Interviewer: How does the starting design, an 82-residue minibinder, sit on the ribosomal processing cysteine protease Prp?

The target sequence is: MIQSTIKRNQDQFSLIVTGHAGFNDYGRDIVCAAVSILLEHTANHLANAVVKDDGIRYELKAVITDNVDQAFVLALKDTLCLISGSYPKNLSVSVEG

The starting binder is: DSRRADERRVRRQSQEVYDAFDYRLKAMERAGGYDQRAMNRVKAQRDKVERMLREGADADDILNNAVALLIMYIKFDRAERQ

Backbone model:
């Protein structure tokens, strides 16, 4: 199971992702592929994202500077929730703040 | 992290998305019983991503279109389960 935690404190945004439970067949894991591409997409479009990834724990931090940054973090949250709703055994999303 | 390493990673991730969703769409099509118009819209986006990967399109454009495929597929799958 992939565990994701989104935290927002004023303009401080953070996302932590842990776990790597394969969906069914490794390499055809739709949930892992979806989460990975969303994280890449969001990190590339935030003005000042910092990524730390040690293979066990993925951490994305950013300061939300404008409405564009805000739109990207909302889209990330909403899309992760859509995935979790369709695949609740494979992804959990916790939103704090 | 260099721009070329980032581009290679984006292409790899986008290929993984294509492979996963192509596999699932083909399985759904073989099973039958799905809204064909809705499925065709998702298949069109899958084909677009495949073409972009094959033709060496800009990495950012591939990434954006792979995310679009993901979202379209999830919404389609969710609607079919209602």

Designer: Its first and third helices meet the target. Binder Val17, Leu63, Ala66 and Val67 surround target Ile37, while binder Ala20, Phe21, Arg24 and Tyr73 gather around target Ile30. Binder Arg9 forms a salt bridge with target Glu40, and binder Ile74 rests against target Leu82 and Tyr87. All structures and outcomes here are computed predictions, with no binding measured.

Interviewer: With that as the baseline, should we expect Arg24Leu + Leu63His + Asp77Trp to improve the binder?

Designer: No, expect a decline. The variant has no reliable pose. Before, binder Arg24 touches target Ile30, binder Leu63 covers target Ile37, Glu40 and His41, and binder Asp77 hydrogen-bonds to target Tyr87. Polar histidine may suit the greasy isoleucine poorly.

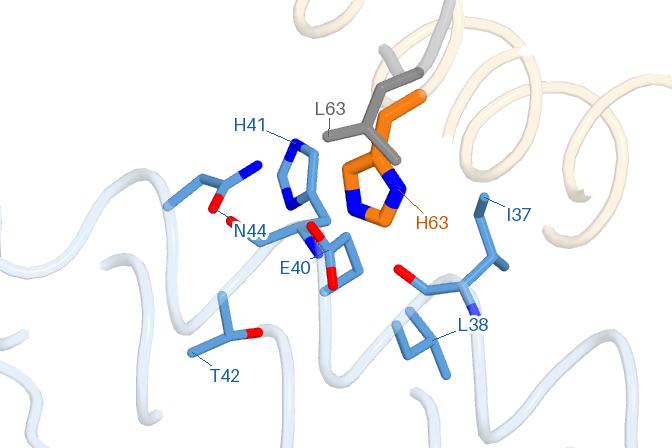
Leu63His is overlaid on the earlier pose near target Ile37, Glu40 and His41, with the old side chain gray, the new orange and target residues blue. Dashes in these pictures mark polar contacts in a single prediction; the text follows the consensus of the predictions, so the two can differ.

Interviewer: What's the verdict on Arg24Met + Ile74Pro?

Designer: Unfavorable: weaker predicted binding, and no dependable placement. Proline may disrupt the third helix just where isoleucine meets target Leu82 and Tyr87, though methionine could share the blame.

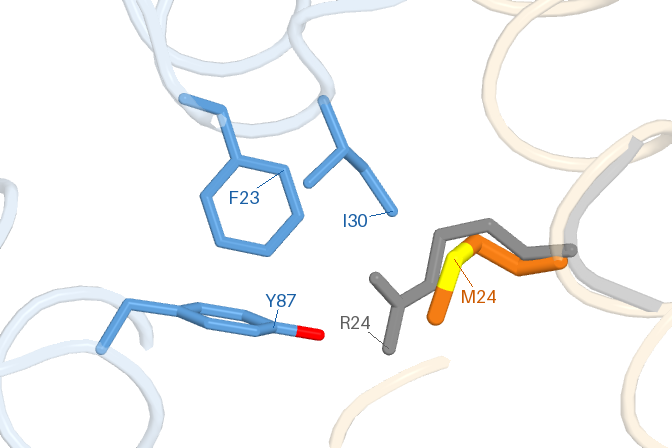
Arg24Met is overlaid on the earlier pose near target Phe23, Ile30 and Tyr87.

Interviewer: How would Ala20Phe + Tyr23Gln change engagement?

Designer: It weakens predicted engagement, leaving the pose uncertain. Both original residues lie against Arg28 in a target loop. Phenylalanine may crowd that loop, while glutamine gives up tyrosine's broad face.

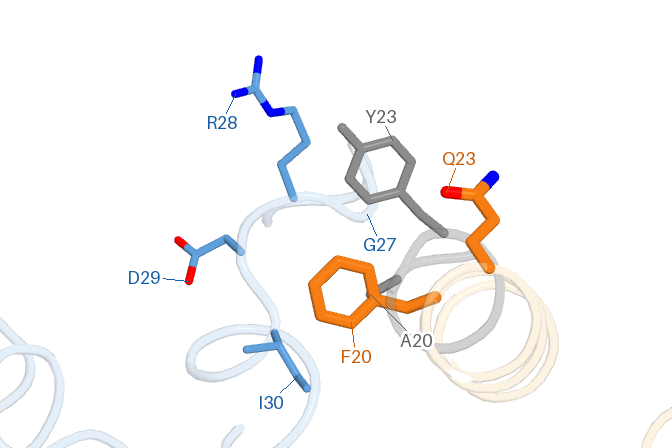
Ala20Phe + Tyr23Gln is shown with target Gly27 through Ile30.

Interviewer: Should Ala66Phe + Leu70Trp be avoided?

Designer: Yes, predicted binding drops. Binder Ala66 and Leu70 face target Ile37 and Ala34, respectively. Large rings may not fit against that helix, though no trustworthy pose shows it.

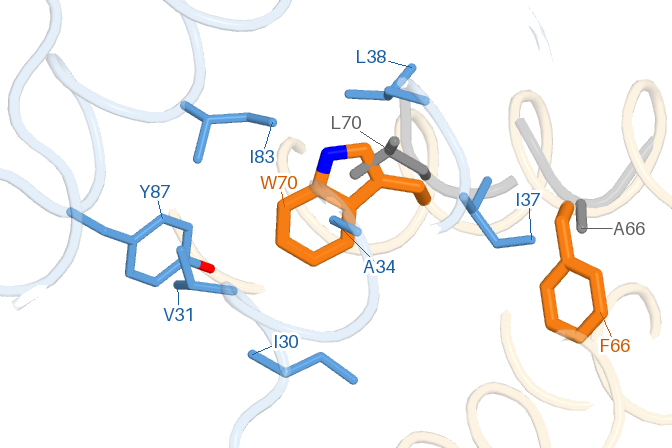
Ala66Phe + Leu70Trp is shown with target Ala34, Ile37 and Leu38.

Interviewer: Should we expect improvement from Val17Trp + Arg24Met?

Designer: No, expect a decline, with the binder's placement unresolved. Binder Val17 nestles against target Ala33 and Ile37, where tryptophan is plausibly too big. The arginine touching target Ile30 is also replaced.

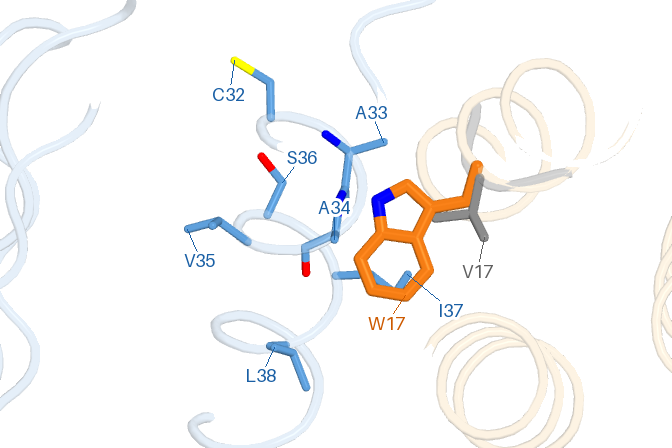
Val17Trp is overlaid on the earlier pose near target Ala33 and Ile37.

Interviewer: What's the verdict on Phe21Met + Tyr73Ile?

Designer: Unfavorable: binding is predicted to weaken. Two aromatic rings contacting target Ile30 go at once, perhaps leaving it poorly covered, but the new pose is too uncertain to tell.

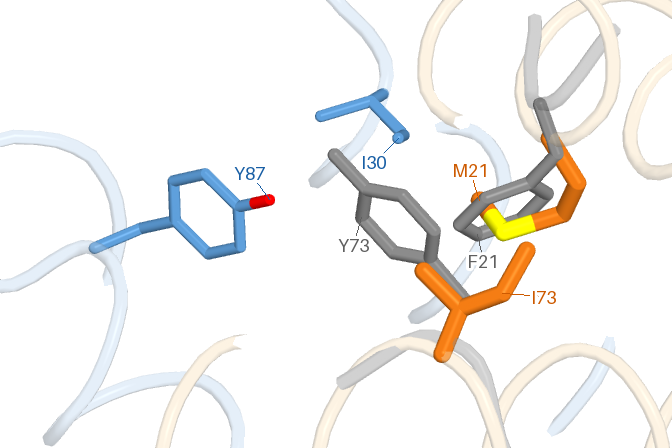
Phe21Met + Tyr73Ile is shown with target Ile30 and Tyr87.

Interviewer: How would Asp6Phe + Glu16Asp change engagement?

Designer: It greatly strengthens predicted engagement and becomes the baseline. Binder Asp6 has no steady partner, whereas phenylalanine lies against target Glu40 and Asn44. These target residues also gain hydrogen bonds from binder Gln13 and Asp60, respectively, though binder Val10 and Asp77 lose contacts. Binder position 16 goes from grazing target Ala33 to sitting near the like-charged target Asp25, so the ring is the likelier contributor, although neither edit is isolated.

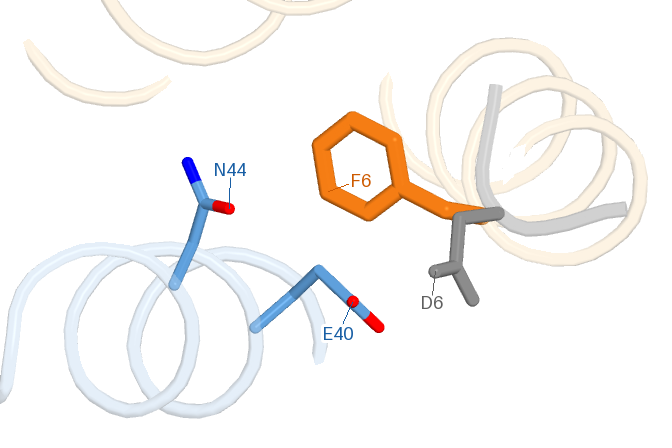
Asp6Phe is shown with target Glu40 and Asn44.

Interviewer: Should Arg12Val + Gln13Tyr be avoided?

Designer: Yes, predicted binding drops sharply. Tyrosine touches target Ser36 and Glu40 but lacks glutamine's hydrogen bond to the latter, which may be the main cost. Valine loses only a faint contact with target Asn24.

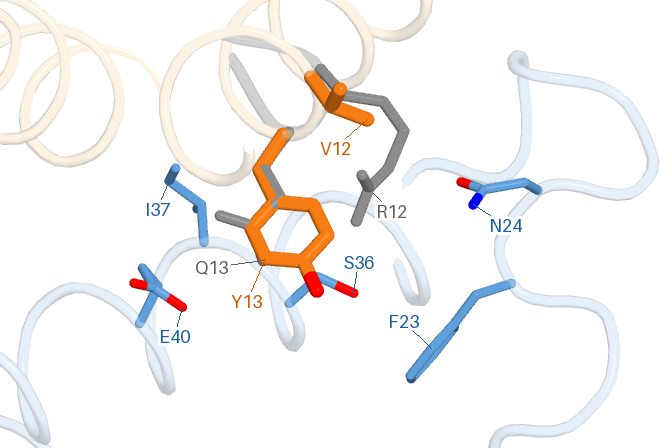
Arg12Val + Gln13Tyr is shown with target Asn24, Ser36 and Glu40.

Interviewer: Would Phe6Val + Tyr73Val improve the binder?

Designer: No, expect a large decline. Binder Val6 scarcely reaches target Glu40, binder Val73 loses hold of target Ile30, and the hydrogen bonds from binder Gln13 and Asp60 disappear. Despite new contacts elsewhere, valine seems too short at one or both sites.

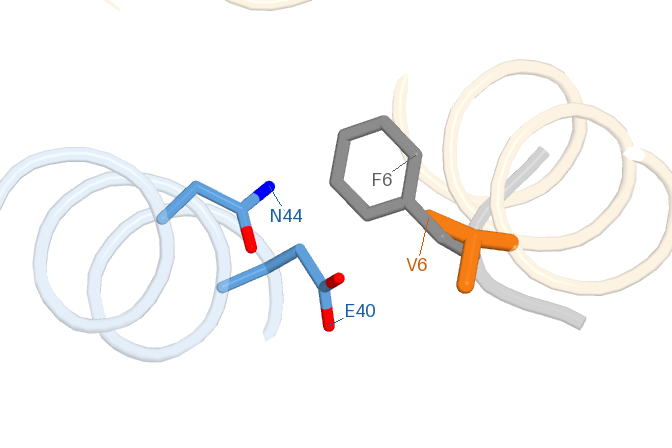
Phe6Val is shown with target Glu40 and Asn44.

Interviewer: What's the verdict on Phe21Tyr + Lys75Met?

Designer: Indifferent: no real predicted change, so the baseline stays. Tyrosine keeps the contact with target Ile30 and adds a hydrogen bond to its backbone, while methionine, like lysine, only brushes target Leu82. An extra hydrogen bond need not bring a net gain.

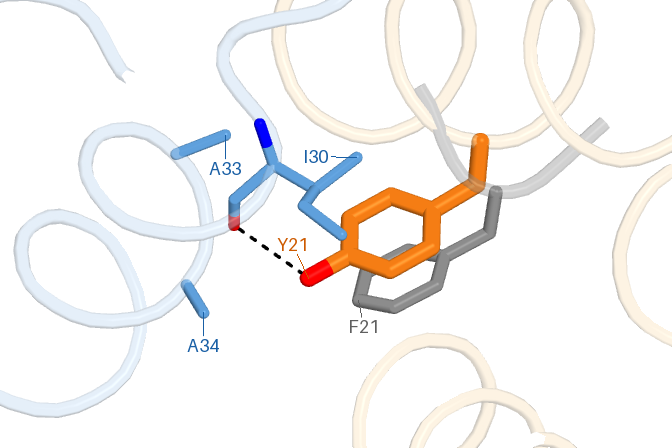
Phe21Tyr is shown with target Ile30, Ala33 and Ala34.

Interviewer: How would Arg12Leu + Val17Glu change engagement?

Designer: It greatly weakens predicted engagement. Glutamate keeps valine's contact with target Ile37 but loses target Ala33, and burying a charge there is probably costly. Leucine drops arginine's light touch on target Asn24.

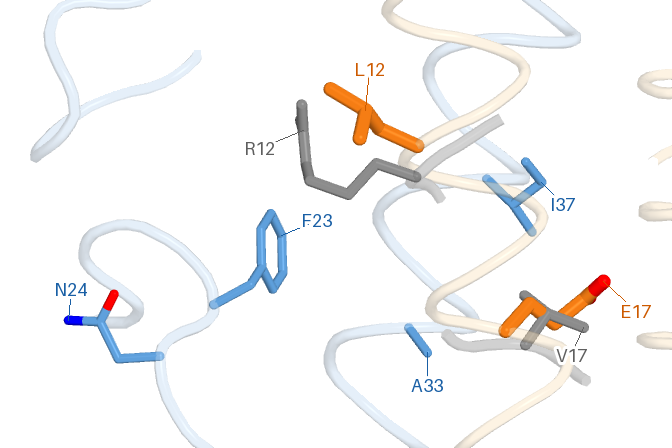
Arg12Leu + Val17Glu is shown with target Asn24, Ala33 and Ile37.

Interviewer: Should Phe6Gln + Asp19Trp + Phe21Tyr be avoided?

Designer: Yes, predicted binding falls steeply. Glutamine trades the ring's packing for a hydrogen bond to target Asn44, and binder Gln13 and Asp60 again lose theirs. Tryptophan forfeits aspartate's salt bridge with target Arg28. Either loss could matter, while tyrosine repeats its contacts from the neutral variant.

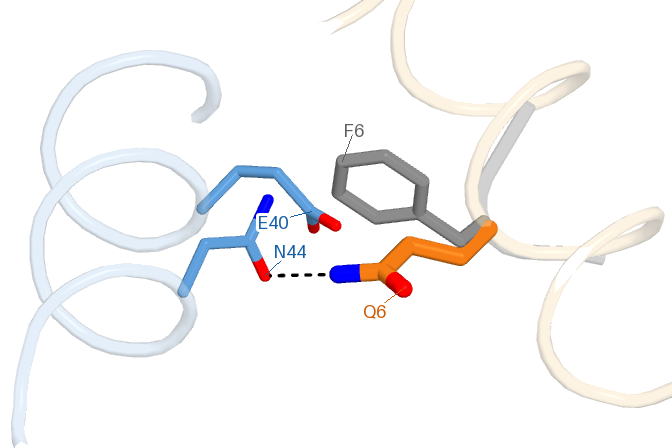
Phe6Gln is shown with target Glu40 and Asn44.

Interviewer: Should we expect improvement from Leu70Ala + Lys75Tyr?

Designer: Yes, improvement is expected, and this becomes the baseline. Alanine keeps leucine's contact with target Ala34, tyrosine settles against target Leu82, which lysine only grazes, and binder Asp77 regains its bond to target Tyr87. Less bulk at binder position 70 may ease the fit, but the credit cannot be divided.

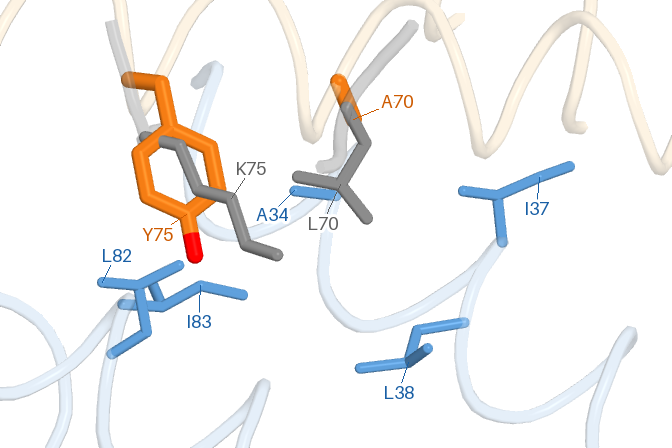
Leu70Ala + Lys75Tyr is shown with target Ala34, Ile37 and Leu82.

Interviewer: What's the verdict on Phe6Tyr + Val17Tyr + Asp77Ala?

Designer: Unfavorable: much weaker predicted binding, with no credible pose. Tyrosine may overfill valine's place against target Ala33 and Ile37. Alanine also cannot keep the side-chain bond to target Tyr87, and the effect of a hydroxyl at binder position 6 is unclear.

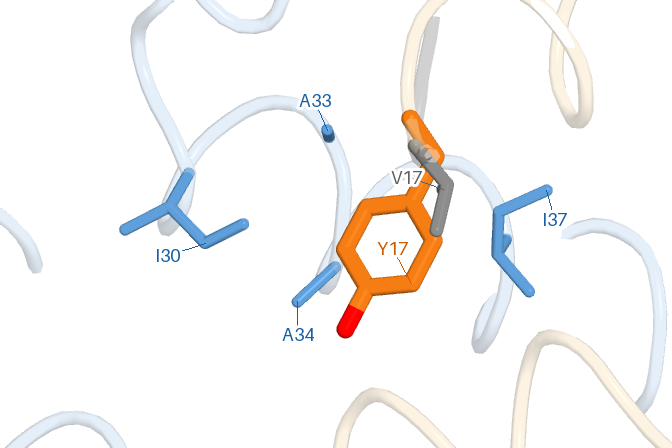
Val17Tyr is shown with target Ala33, Ala34 and Ile37.

Interviewer: How would Arg9Tyr + Ile74Lys change engagement?

Designer: It greatly weakens predicted engagement, and no clear placement emerges. Tyrosine cannot keep arginine's salt bridge with target Glu40, and lysine brings charge where isoleucine meets the hydrophobic target Leu82 and Ile83. Either could be responsible.

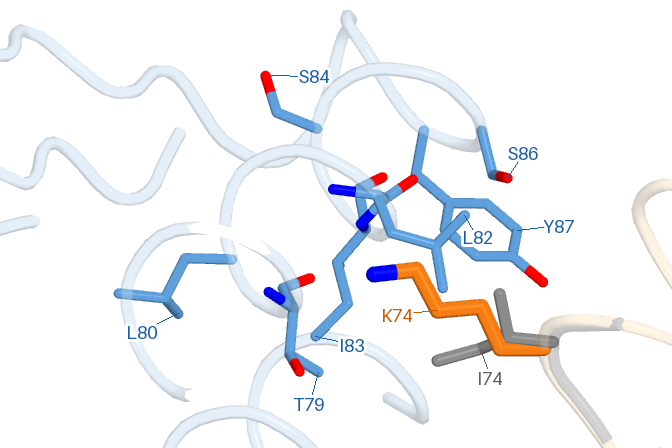
Ile74Lys is overlaid on the earlier pose near target Leu82, Ile83 and Tyr87.

Interviewer: Should Tyr18Arg + Phe21Val + Tyr75Lys be avoided?

Designer: No, it boosts predicted binding and becomes the baseline. Binder position 18 has no steady contact either way, valine only skims target Ile30 where phenylalanine covers it, and the restored lysine keeps tyrosine's contact with target Leu82. Binder Ile71 now meets target Thr79, but the contacts don't really explain the gain.

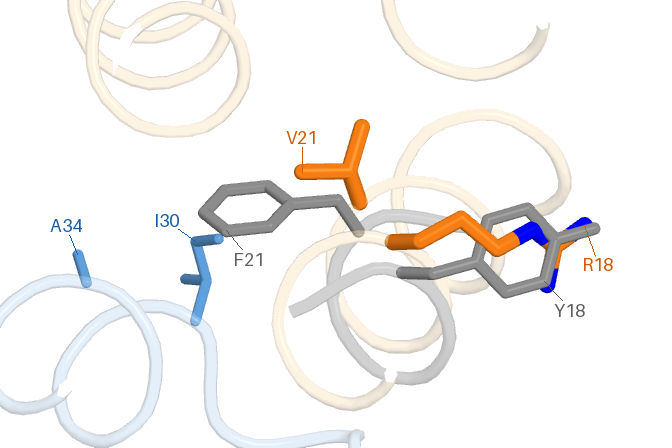
Tyr18Arg + Phe21Val is shown with target Ile30 and Ala34.

Interviewer: Would Ala20Leu + Arg78Met + Arg81Trp improve the binder?

Designer: No, expect a decline. Leucine still touches target Arg28 and Ile30 but loses alanine's backbone hydrogen bond with target Gly27. Tryptophan loses arginine's bond to the backbone of target Ser86. Methionine keeps the contact with target Leu82 and adds target Ser86, apparently too little compensation.

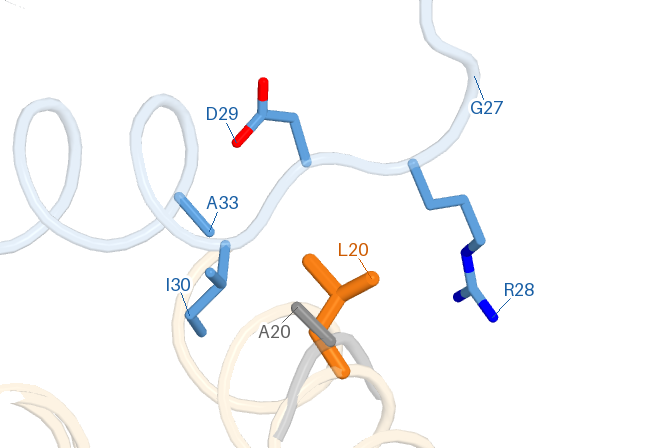
Ala20Leu is shown with target Gly27, Arg28 and Ile30.

Interviewer: Which design comes out best overall?

Designer: The one carrying Asp6Phe + Glu16Asp + Tyr18Arg + Phe21Val + Leu70Ala. It is predicted to bind far better than the start, with a confidently modelled interface.

Its sequence is: DSRRAFERRVRRQSQDVRDAVDYRLKAMERAGGYDQRAMNRVKAQRDKVERMLREGADADDILNNAVALAIMYIKFDRAERQ

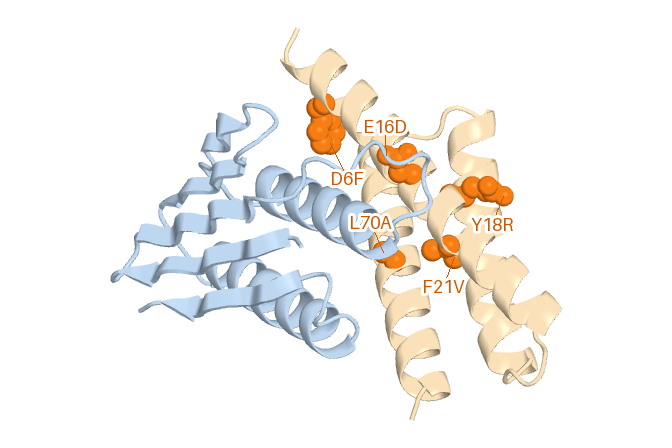
The final complex shows the target in pale blue, the binder in pale orange and side chains that differ from the start as orange spheres.

Interviewer: What does this target want from a binder?

Designer: Because the edits come in groups, preferences at single positions are inferences. Around target Glu40 and Asn44, the predictions favor a ring at binder Phe6, a positive charge at binder Arg9 and hydrogen bonds from binder Gln13 and Asp60. Along target Ala33, Ala34 and Ile37, they favor compact nonpolar side chains: binder Val17, Leu63, Ala66, Val67 and Ala70. The target loop around Ile30 suits a small binder Ala20 and an aromatic binder Tyr73, while target Leu82 and Ile83 suit a hydrophobic binder Ile74.

On the binder, the predictions argue against bulk at 17, 20, 66 and 70, charge at 17 or 74, proline at 74, and giving up the ring at 6 or the hydrogen bond at 13.